# Fitting a minibinder to ZapA

How does one small protein satisfy both the polar backbone of a β-strand and the oily side chains of nearby helices, with acidic residues around the rim? That is the problem posed by this site on ZapA, a cell division protein from Oscillospiraceae.

The target sequence: MNKVKITICGIDYVIAGNEDEEYVLNLARKLDAELKKIMAQNPRISVMTAAVLAALDHLDESVKAQESTDNMRLQIKDYLEDAAKARIECEEQKREIERLKREIASLKTRLDIQ

The starting binder, 87 residues long: GIRESEATLQLPKDAELTIRTRSDPDDPNDASVEVTFRFKDPDGEPKVLSVTVEPASESDFSVADMVLMLLLIALYIISALLRRALN

Predicted complex (target, then binder):
């Protein structure tokens, strides 16, 4: 088992695998550079959104190489879309919670409850 | 407590993709994602590609965001390794 320490957008990770350590390190550096480029061109997107876009681009390139990755790409794409949807729904619920908190505080003030 | 999950996808030509996650709802930095792809190369030889990704520094990610980031990194690397193995 080969372990490689990498840095992606300022956060360190350890990658362990059964493949060539130097190749994995170079892939991680490519990913980091790609994410930084995406975020520099689109300053309002998060690192998570940039990572989804980079992964989808990379998987699309792999589909052209072989038949079995077509099925894998589609299932991984569906998984990533579901995760992104869940993240958006979580953020919407957080905003609703904050709205309700403000509403409760307003009611407490009007009823003189502290 | 530690949460673990496993998802396995059966693919054509006896290929198999497995995603295993481990996380702690109370500590986003105690997380791990392993992606394993089992397949046969063009010569019919069975091959296994496996990548595990864990955080190694502190971050402000939630548990869910950390697990998703680890998964995305793992998938990026597995996809590149698969492309190399088939060329």
């Amino acid at each position: 088992m080969n372990k490689v320490k990498i840095t992606i957008c300022g956060i360190d990770y350890v990658i362990a695998g059964n493949e060539d350590e130097e190749y994995v390190l170079n892939l991680a550096r490519k990913l980091d550079a790609e994410l930084k480029k995406i975020m520099a061109q689109n300053p309002r997107i998060s690192v998570m959104t940039a990572a989804v876009l980079a992964a989808l681009d990379h998987l699309d390139e792999s589909v052209k190489a072989q038949e079995s990755t077509d099925n894998m790409r589609l299932q991984i794409k569906d998984y990533l879309e579901d995760a992104a949807k869940a993240r958006i729904e979580c953020e919407e619920q957080k905003r609703e919670i904050e709205r309700l908190k403000r509403e409760i505080a307003s009611l407490k003030t009007r009823l003189d409850i502290q | 407590g530690i949460r673990e999950s496993e998802a396995t996808l059966q693919l054509p030509k006896d290929a198999e993709l497995t995603i295993r996650t481990r996380s702690d709802p109370d500590d986003p930095n105690d997380a791990s994602v392993e992606v394993t792809f089992r397949f046969k190369d063009p010569d019919g030889e069975p091959k296994v590609l496996s990548v595990t990704v864990e955080p190694a520094s502190e971050s402000d990610f939630s548990v869910a965001d950390m697990v998703l980031m680890l998964l995305l990194i793992a998938l990026y690397i597995i996809s590149a390794l698969l492309r190399r193995a088939l060329n």

The binder's fourth strand and the following loop pair with the target's backbone at Asp12, Val14 and Ala16. Its helix lies across the target's Tyr13, Leu31 and Ala51, ending near Glu19 and Tyr23. All structures and binding effects here come from a prediction model, not from laboratory measurement. Each mutant is built on the running best and compared with it.

## F37L/S57F

Predicted binding is weaker. The binder's loop residue Ser57 hydrogen-bonds to the backbone of the target's Asp12, whereas phenylalanine only rests against that residue. On the third strand, Leu37 loses a faint contact with the target's Met72. The lost hydrogen bonds may matter, but neither edit is tested alone.

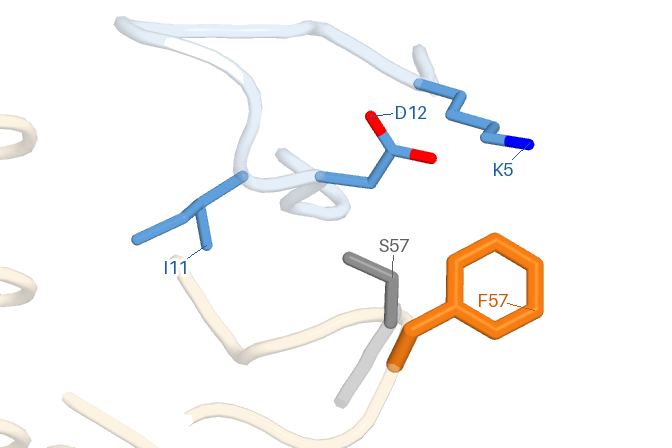
S57F near the target's Lys5, Ile11 and Asp12, with the old side chain gray, the new one orange and target residues blue. Here and below, any dashes link polar atoms that lie close in one sampled model; some don't hold up in repeat predictions, and the text doesn't count them.

## A56D/L81V/R84K

This mutant scores below the running best. Asp56 gives up alanine's backbone pairing with the target's Asp12, perhaps because the two acids repel. On the binder's helix, Val81 no longer reaches the target's Tyr23, while Lys84 preserves the salt bridge to Glu19. The pose shifts, and the backbone bond to the target's Ala16 disappears too.

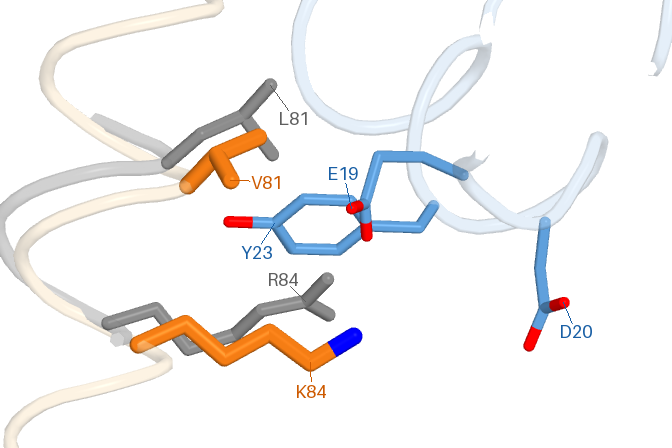
R84K and L81V beside the target's Glu19, Asp20 and Tyr23.

## K13R/V53F/A80L

The model finds this mutant far less likely to bind and cannot place it confidently. Originally, the binder's Val53 sits against the target's Tyr13 and Ile15, and its Ala80 against Leu27 and His58; its Lys13 has no lasting contact. Enlarging two interface side chains may overcrowd the fit.

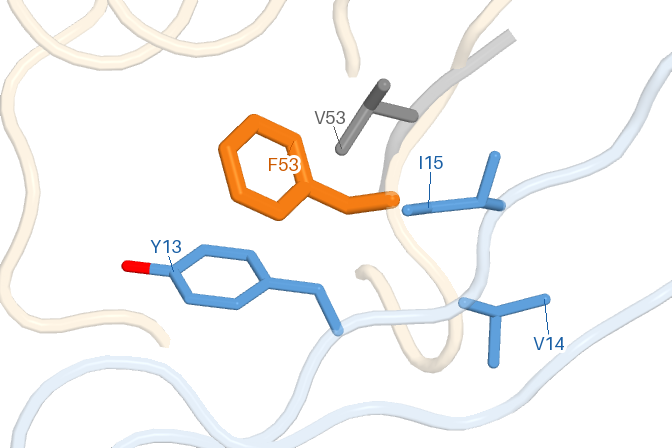
V53F overlaid on the earlier pose, with the target's Tyr13, Val14 and Ile15.

## K40R/L49K/E54I

Here we get a predicted gain. On the fourth strand, Lys49 keeps leucine's contact with the target's Glu19 and adds a salt bridge. Ile54 retains the backbone bond to the target's Val14, and β-branched residues generally suit strands. Binder position 40 stays off the interface. Credit cannot be divided, and all three edits enter the running best.

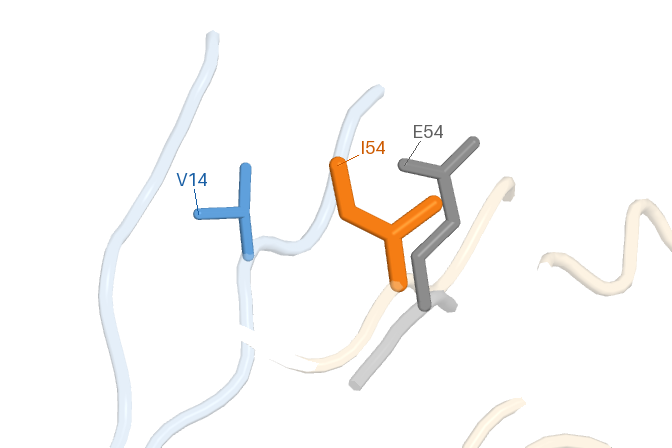
E54I opposite the target's Val14.

## A56L/M69L/R84A

The predicted loss is large, even though Leu56 touches more of the target's strand than alanine does. In the binder's helix, Met69 spans the target's Tyr13, Val47, Met48 and Ala51, while branched Leu69 reaches only Met48. Ala84 drops the salt bridge to the target's Glu19. Thinner packing at the helix's hydrophobic face is a plausible cause.

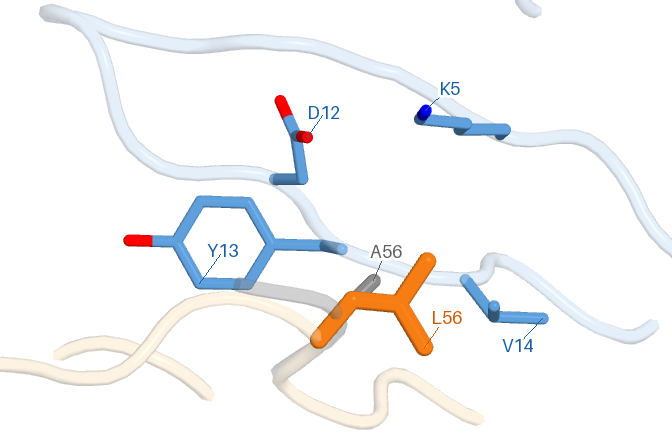
A56L with the target's Lys5, Asp12, Tyr13 and Val14.

## D65Q/L72E/A80S

These helix edits are computed to be unfavorable. Neutral Gln65 loses the salt bridge to the target's Arg87. Glu72 brings a charge to where leucine meets the target's Ala51 and Val52, and makes little contact, suggesting that this nonpolar patch resists an acid. Ser80 stays against the target's Leu27, and a backbone hydrogen bond appears with Tyr23.

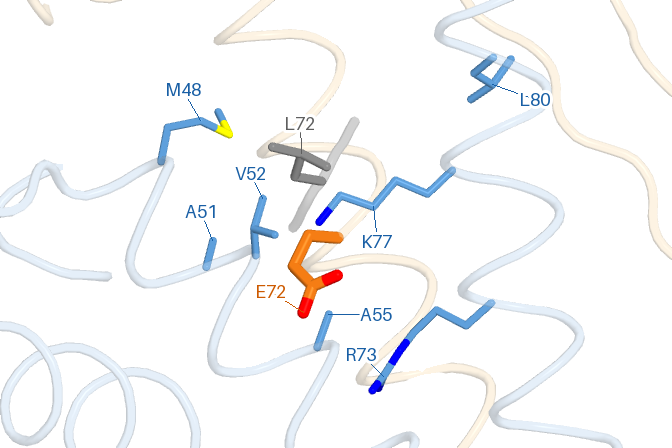
L72E near the target's Met48, Ala51, Val52 and Ala55.

## F37Q/S57E/L81A

Predicted binding is essentially unchanged. Gln37 leaves the target's Met72, and Ala81 leaves Tyr23 while still touching Glu19. Glu57 sits near the like charge of the target's Asp12 and loses the backbone-to-backbone bond, yet keeps another hydrogen bond to that backbone. Apparently these contacts have some slack.

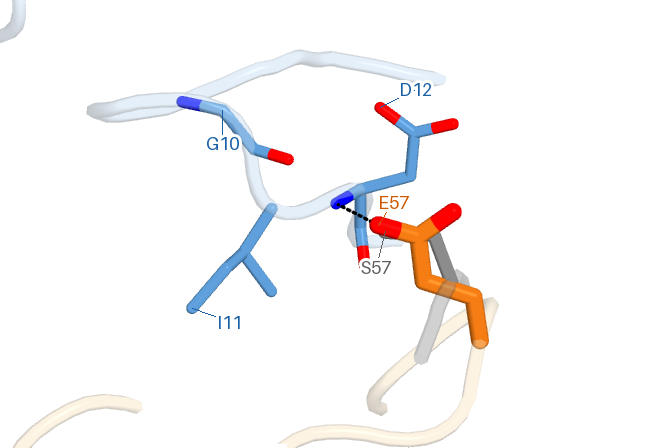
S57E beside the target's Gly10, Ile11 and Asp12.

## F61L/R83Y

By the model, this mutant is less likely to bind. The binder's loop residue Phe61 covers the target's Ile11 and Val47, but smaller leucine reaches only Ile11. Near the helix's end, Tyr83 trades arginine's hydrogen bond with the target's His58 for packing against Gln66 and Arg73. Either loss could be responsible.

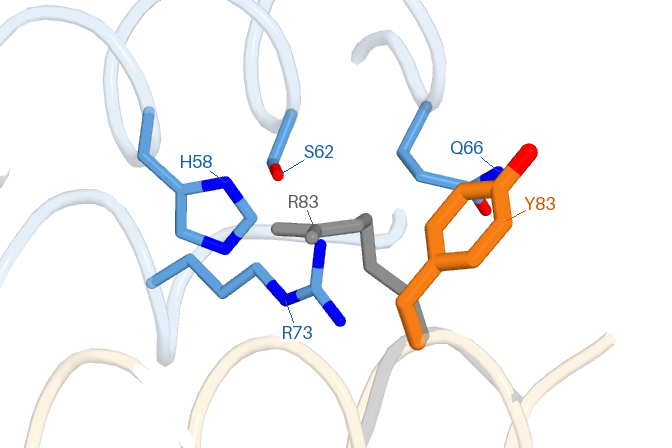
R83Y among the target's His58, Ser62, Gln66 and Arg73.

## L71F/I77V/A80L

The result is a predicted loss. Along the binder's helix, Phe71 abandons leucine's contact with the target's Tyr79. Val77, one carbon shorter than isoleucine, only grazes the target's Ile15 and Leu27. Leu80 finds no partner beyond the target's Leu27, which alanine already touches. Hydrophobic shape seems to count for more than bulk.

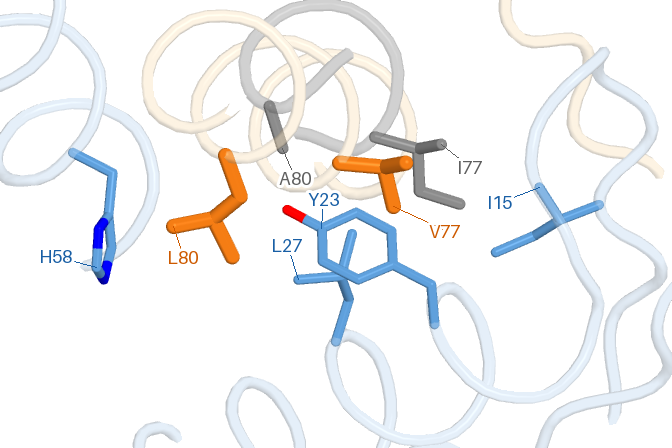
A80L and I77V with the target's Ile15, Tyr23, Leu27 and His58.

## L11M/R84H

This mutant scores about level with the running best. On the binder's first strand, Met11 takes over leucine's contact with the target's Met72. His84 stays against the target's Tyr23 without arginine's salt bridge to Glu19, which suggests that this bridge is dispensable.

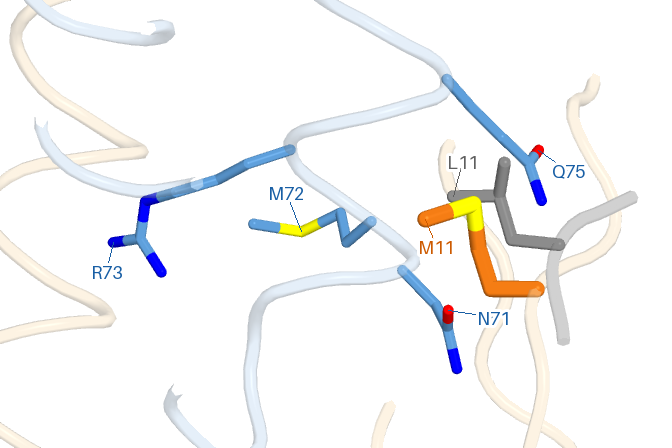
L11M near the target's Asn71, Met72, Arg73 and Gln75.

## F37W/R84E

The model sees no real change in binding. Trp37 extends from the target's Met72 to Ile76. Glu84 reverses the charge, losing the bridge to the target's Glu19 and most contact with Tyr23. The edits might cancel, but together with R84H this argues that the binder's Arg84 contributes little.

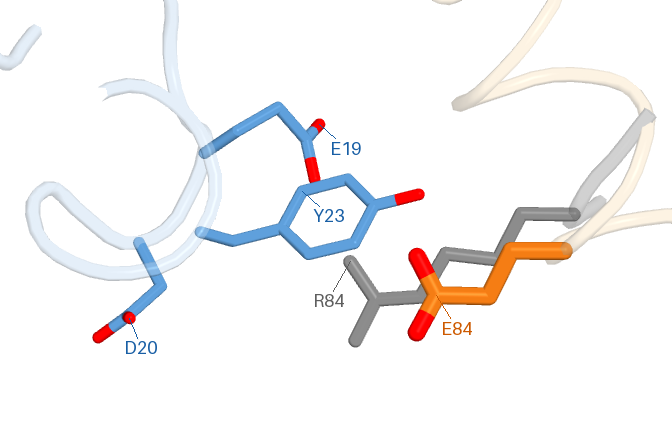
R84E beside the target's Glu19, Asp20 and Tyr23.

## F61W/A80G/L81R

Binding is predicted to weaken. Trp61 keeps phenylalanine's partners, the target's Ile11 and Val47. Gly80 loses the target's Leu27, and glycine tends to destabilize helices. Arg81 forms a salt bridge with the target's Glu19 as the binder's Lys49 loses its own, so that bridge merely changes hands.

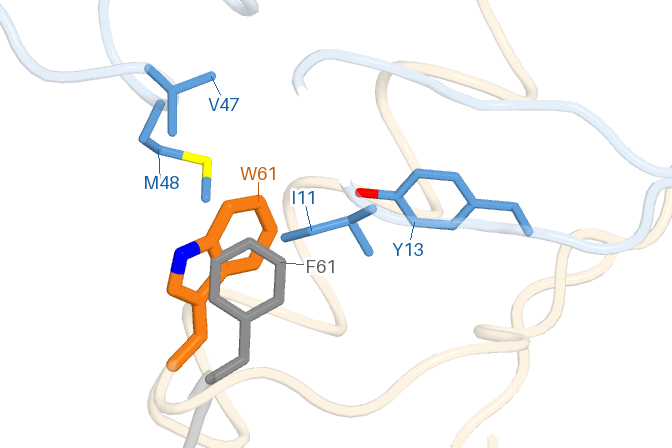
F61W with the target's Ile11, Tyr13, Val47 and Met48.

## K49V/I73N/Y76F

This mutant scores far below the running best, with no reliable placement on the target. Valine cannot make Lys49's salt bridge to the target's Glu19. Asparagine puts a polar amide where the binder's Ile73 meets the target's Tyr13. Phenylalanine removes the hydroxyl from the binder's Tyr76, which lies against the target's Leu27, Leu31 and His58. Any of these could contribute.

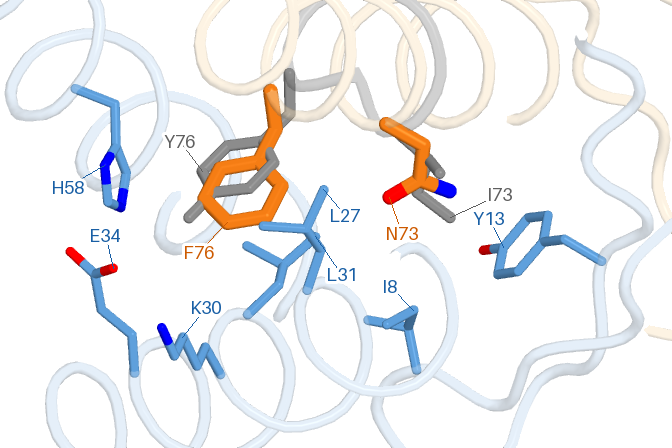
Y76F and I73N near the target's Ile8, Tyr13, Leu31, Glu34 and His58.

## Y76N/L81Y

The pair is computed to be unfavorable. Short, polar Asn76 keeps the target's Leu31 but loses Leu27 and His58. Tyr81 touches the target's Glu19 and no longer Tyr23. Since the earlier mutant containing L81A tolerates that same loss, the missing ring at binder position 76 is the likelier cause.

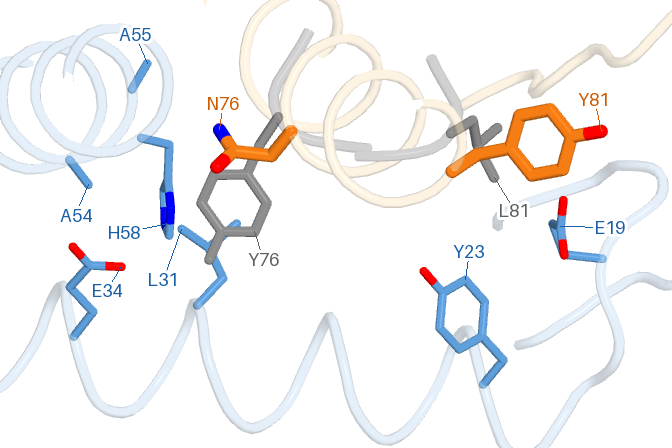
Y76N and L81Y with the target's Glu19, Tyr23, Leu31 and His58.

## A15I/I54Y

Predicted binding holds steady. Position 15, on the binder's second strand, stays clear of the target. Tyr54 keeps the backbone bond to the target's Val14 and adds packing against it, without evident benefit. The backbone seems to do the work here.

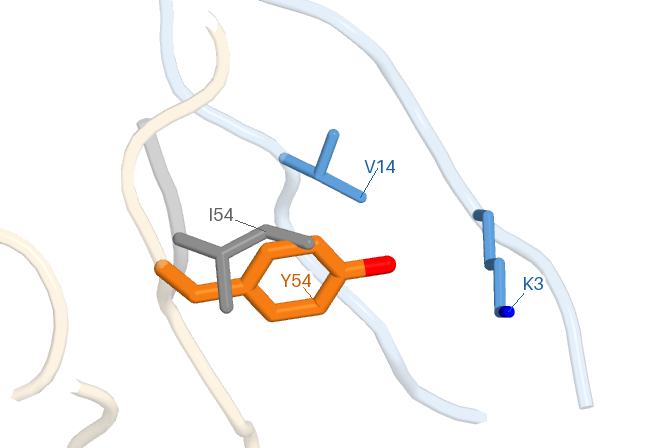
I54Y beside the target's Lys3 and Val14.

## V51N/L72A/Y76K

We see a large predicted loss, and the model settles on no trustworthy pose. Beforehand, the binder's Val51 brushes the target's Ile15 and Ala16, and its Leu72 meets Ala51 and Val52. Lys76 substitutes a charge for a ring lying against target leucines, which could be costly, though the three edits cannot be separated.

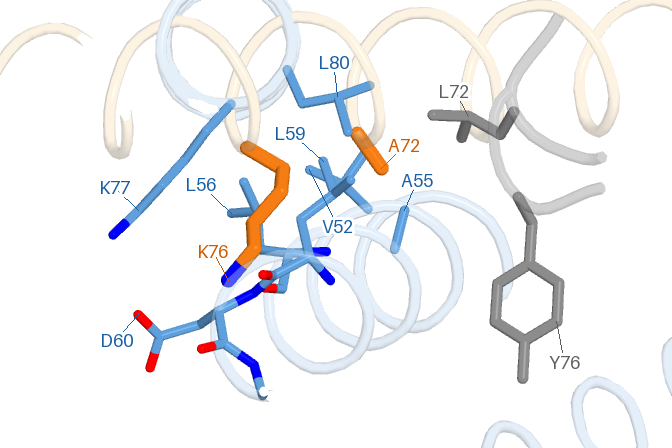
Y76K and L72A overlaid on the earlier pose, near the target's Val52, Ala55, Leu56 and Leu59.

## F37Y/L72A

Predicted binding is stronger, and both edits join the running best. Tyr37 lets go of the target's Met72, while Ala72 still touches Ala51 and Val52. The binder's Met69 now reaches the target's Ile8, and its Tyr76 gains Ala54 and a hydrogen bond to Glu34. A smaller residue at 72 may let the helix seat better, although neither edit is isolated. The previous mutant's loss therefore cannot be blamed on L72A alone.

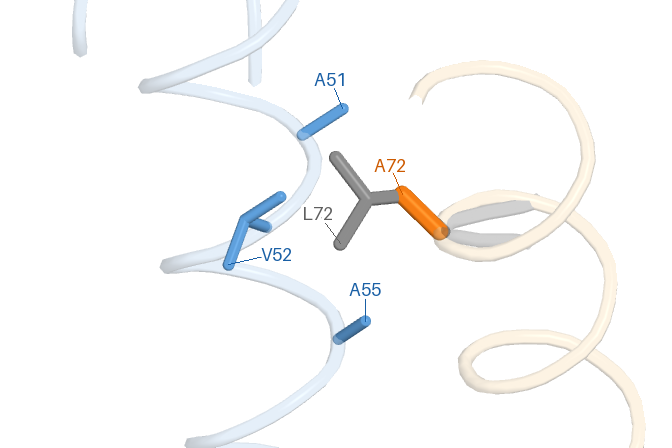
L72A by the target's Ala51, Val52 and Ala55, with the old binder overlaid on the new pose.

## What this target wants

The best design overall carries F37Y/K40R/L49K/E54I/L72A. It scores far above the start, with a confidently predicted interface.

Its sequence: GIRESEATLQLPKDAELTIRTRSDPDDPNDASVEVTYRFRDPDGEPKVKSVTVIPASESDFSVADMVLMLLAIALYIISALLRRALN

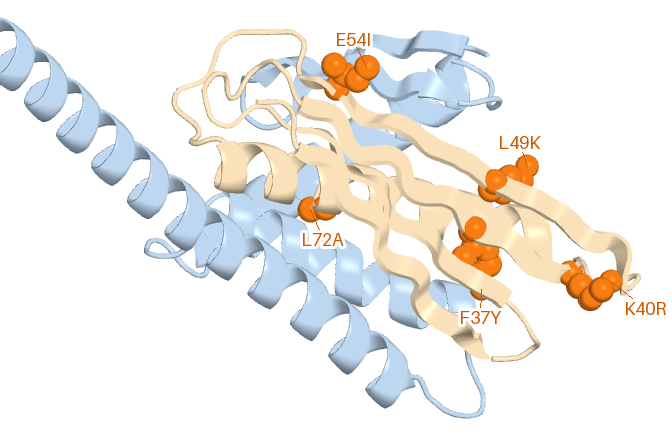
The final complex, with the target pale blue, the binder pale orange and side chains that differ from the start as orange spheres.

Because the edits come in groups, individual preferences remain inferences. The predictions favor a binder strand whose backbone pairs with the target's Ala16, Val14 and Asp12 through positions 52, 54 and 56. Position 54 accepts isoleucine or tyrosine, alanine fares best at 56, and lysine at 49 complements the target's Glu19.

They also favor a fitted nonpolar face on the binder: Val53, Met69 and Ile73 around the target's Tyr13, Phe61 over Ile11 and Val47, and Ile77 against Ile15. Alanine suits binder positions 72 and 80. Between them, Tyr76 offers its ring to the target's Leu31 and His58 and its hydroxyl to Glu34.

Binder positions 37 and 84 appear more forgiving. The predictions argue against charged or small polar side chains on the nonpolar face, extra bulk at 53, 56 or 80, and replacing Tyr76.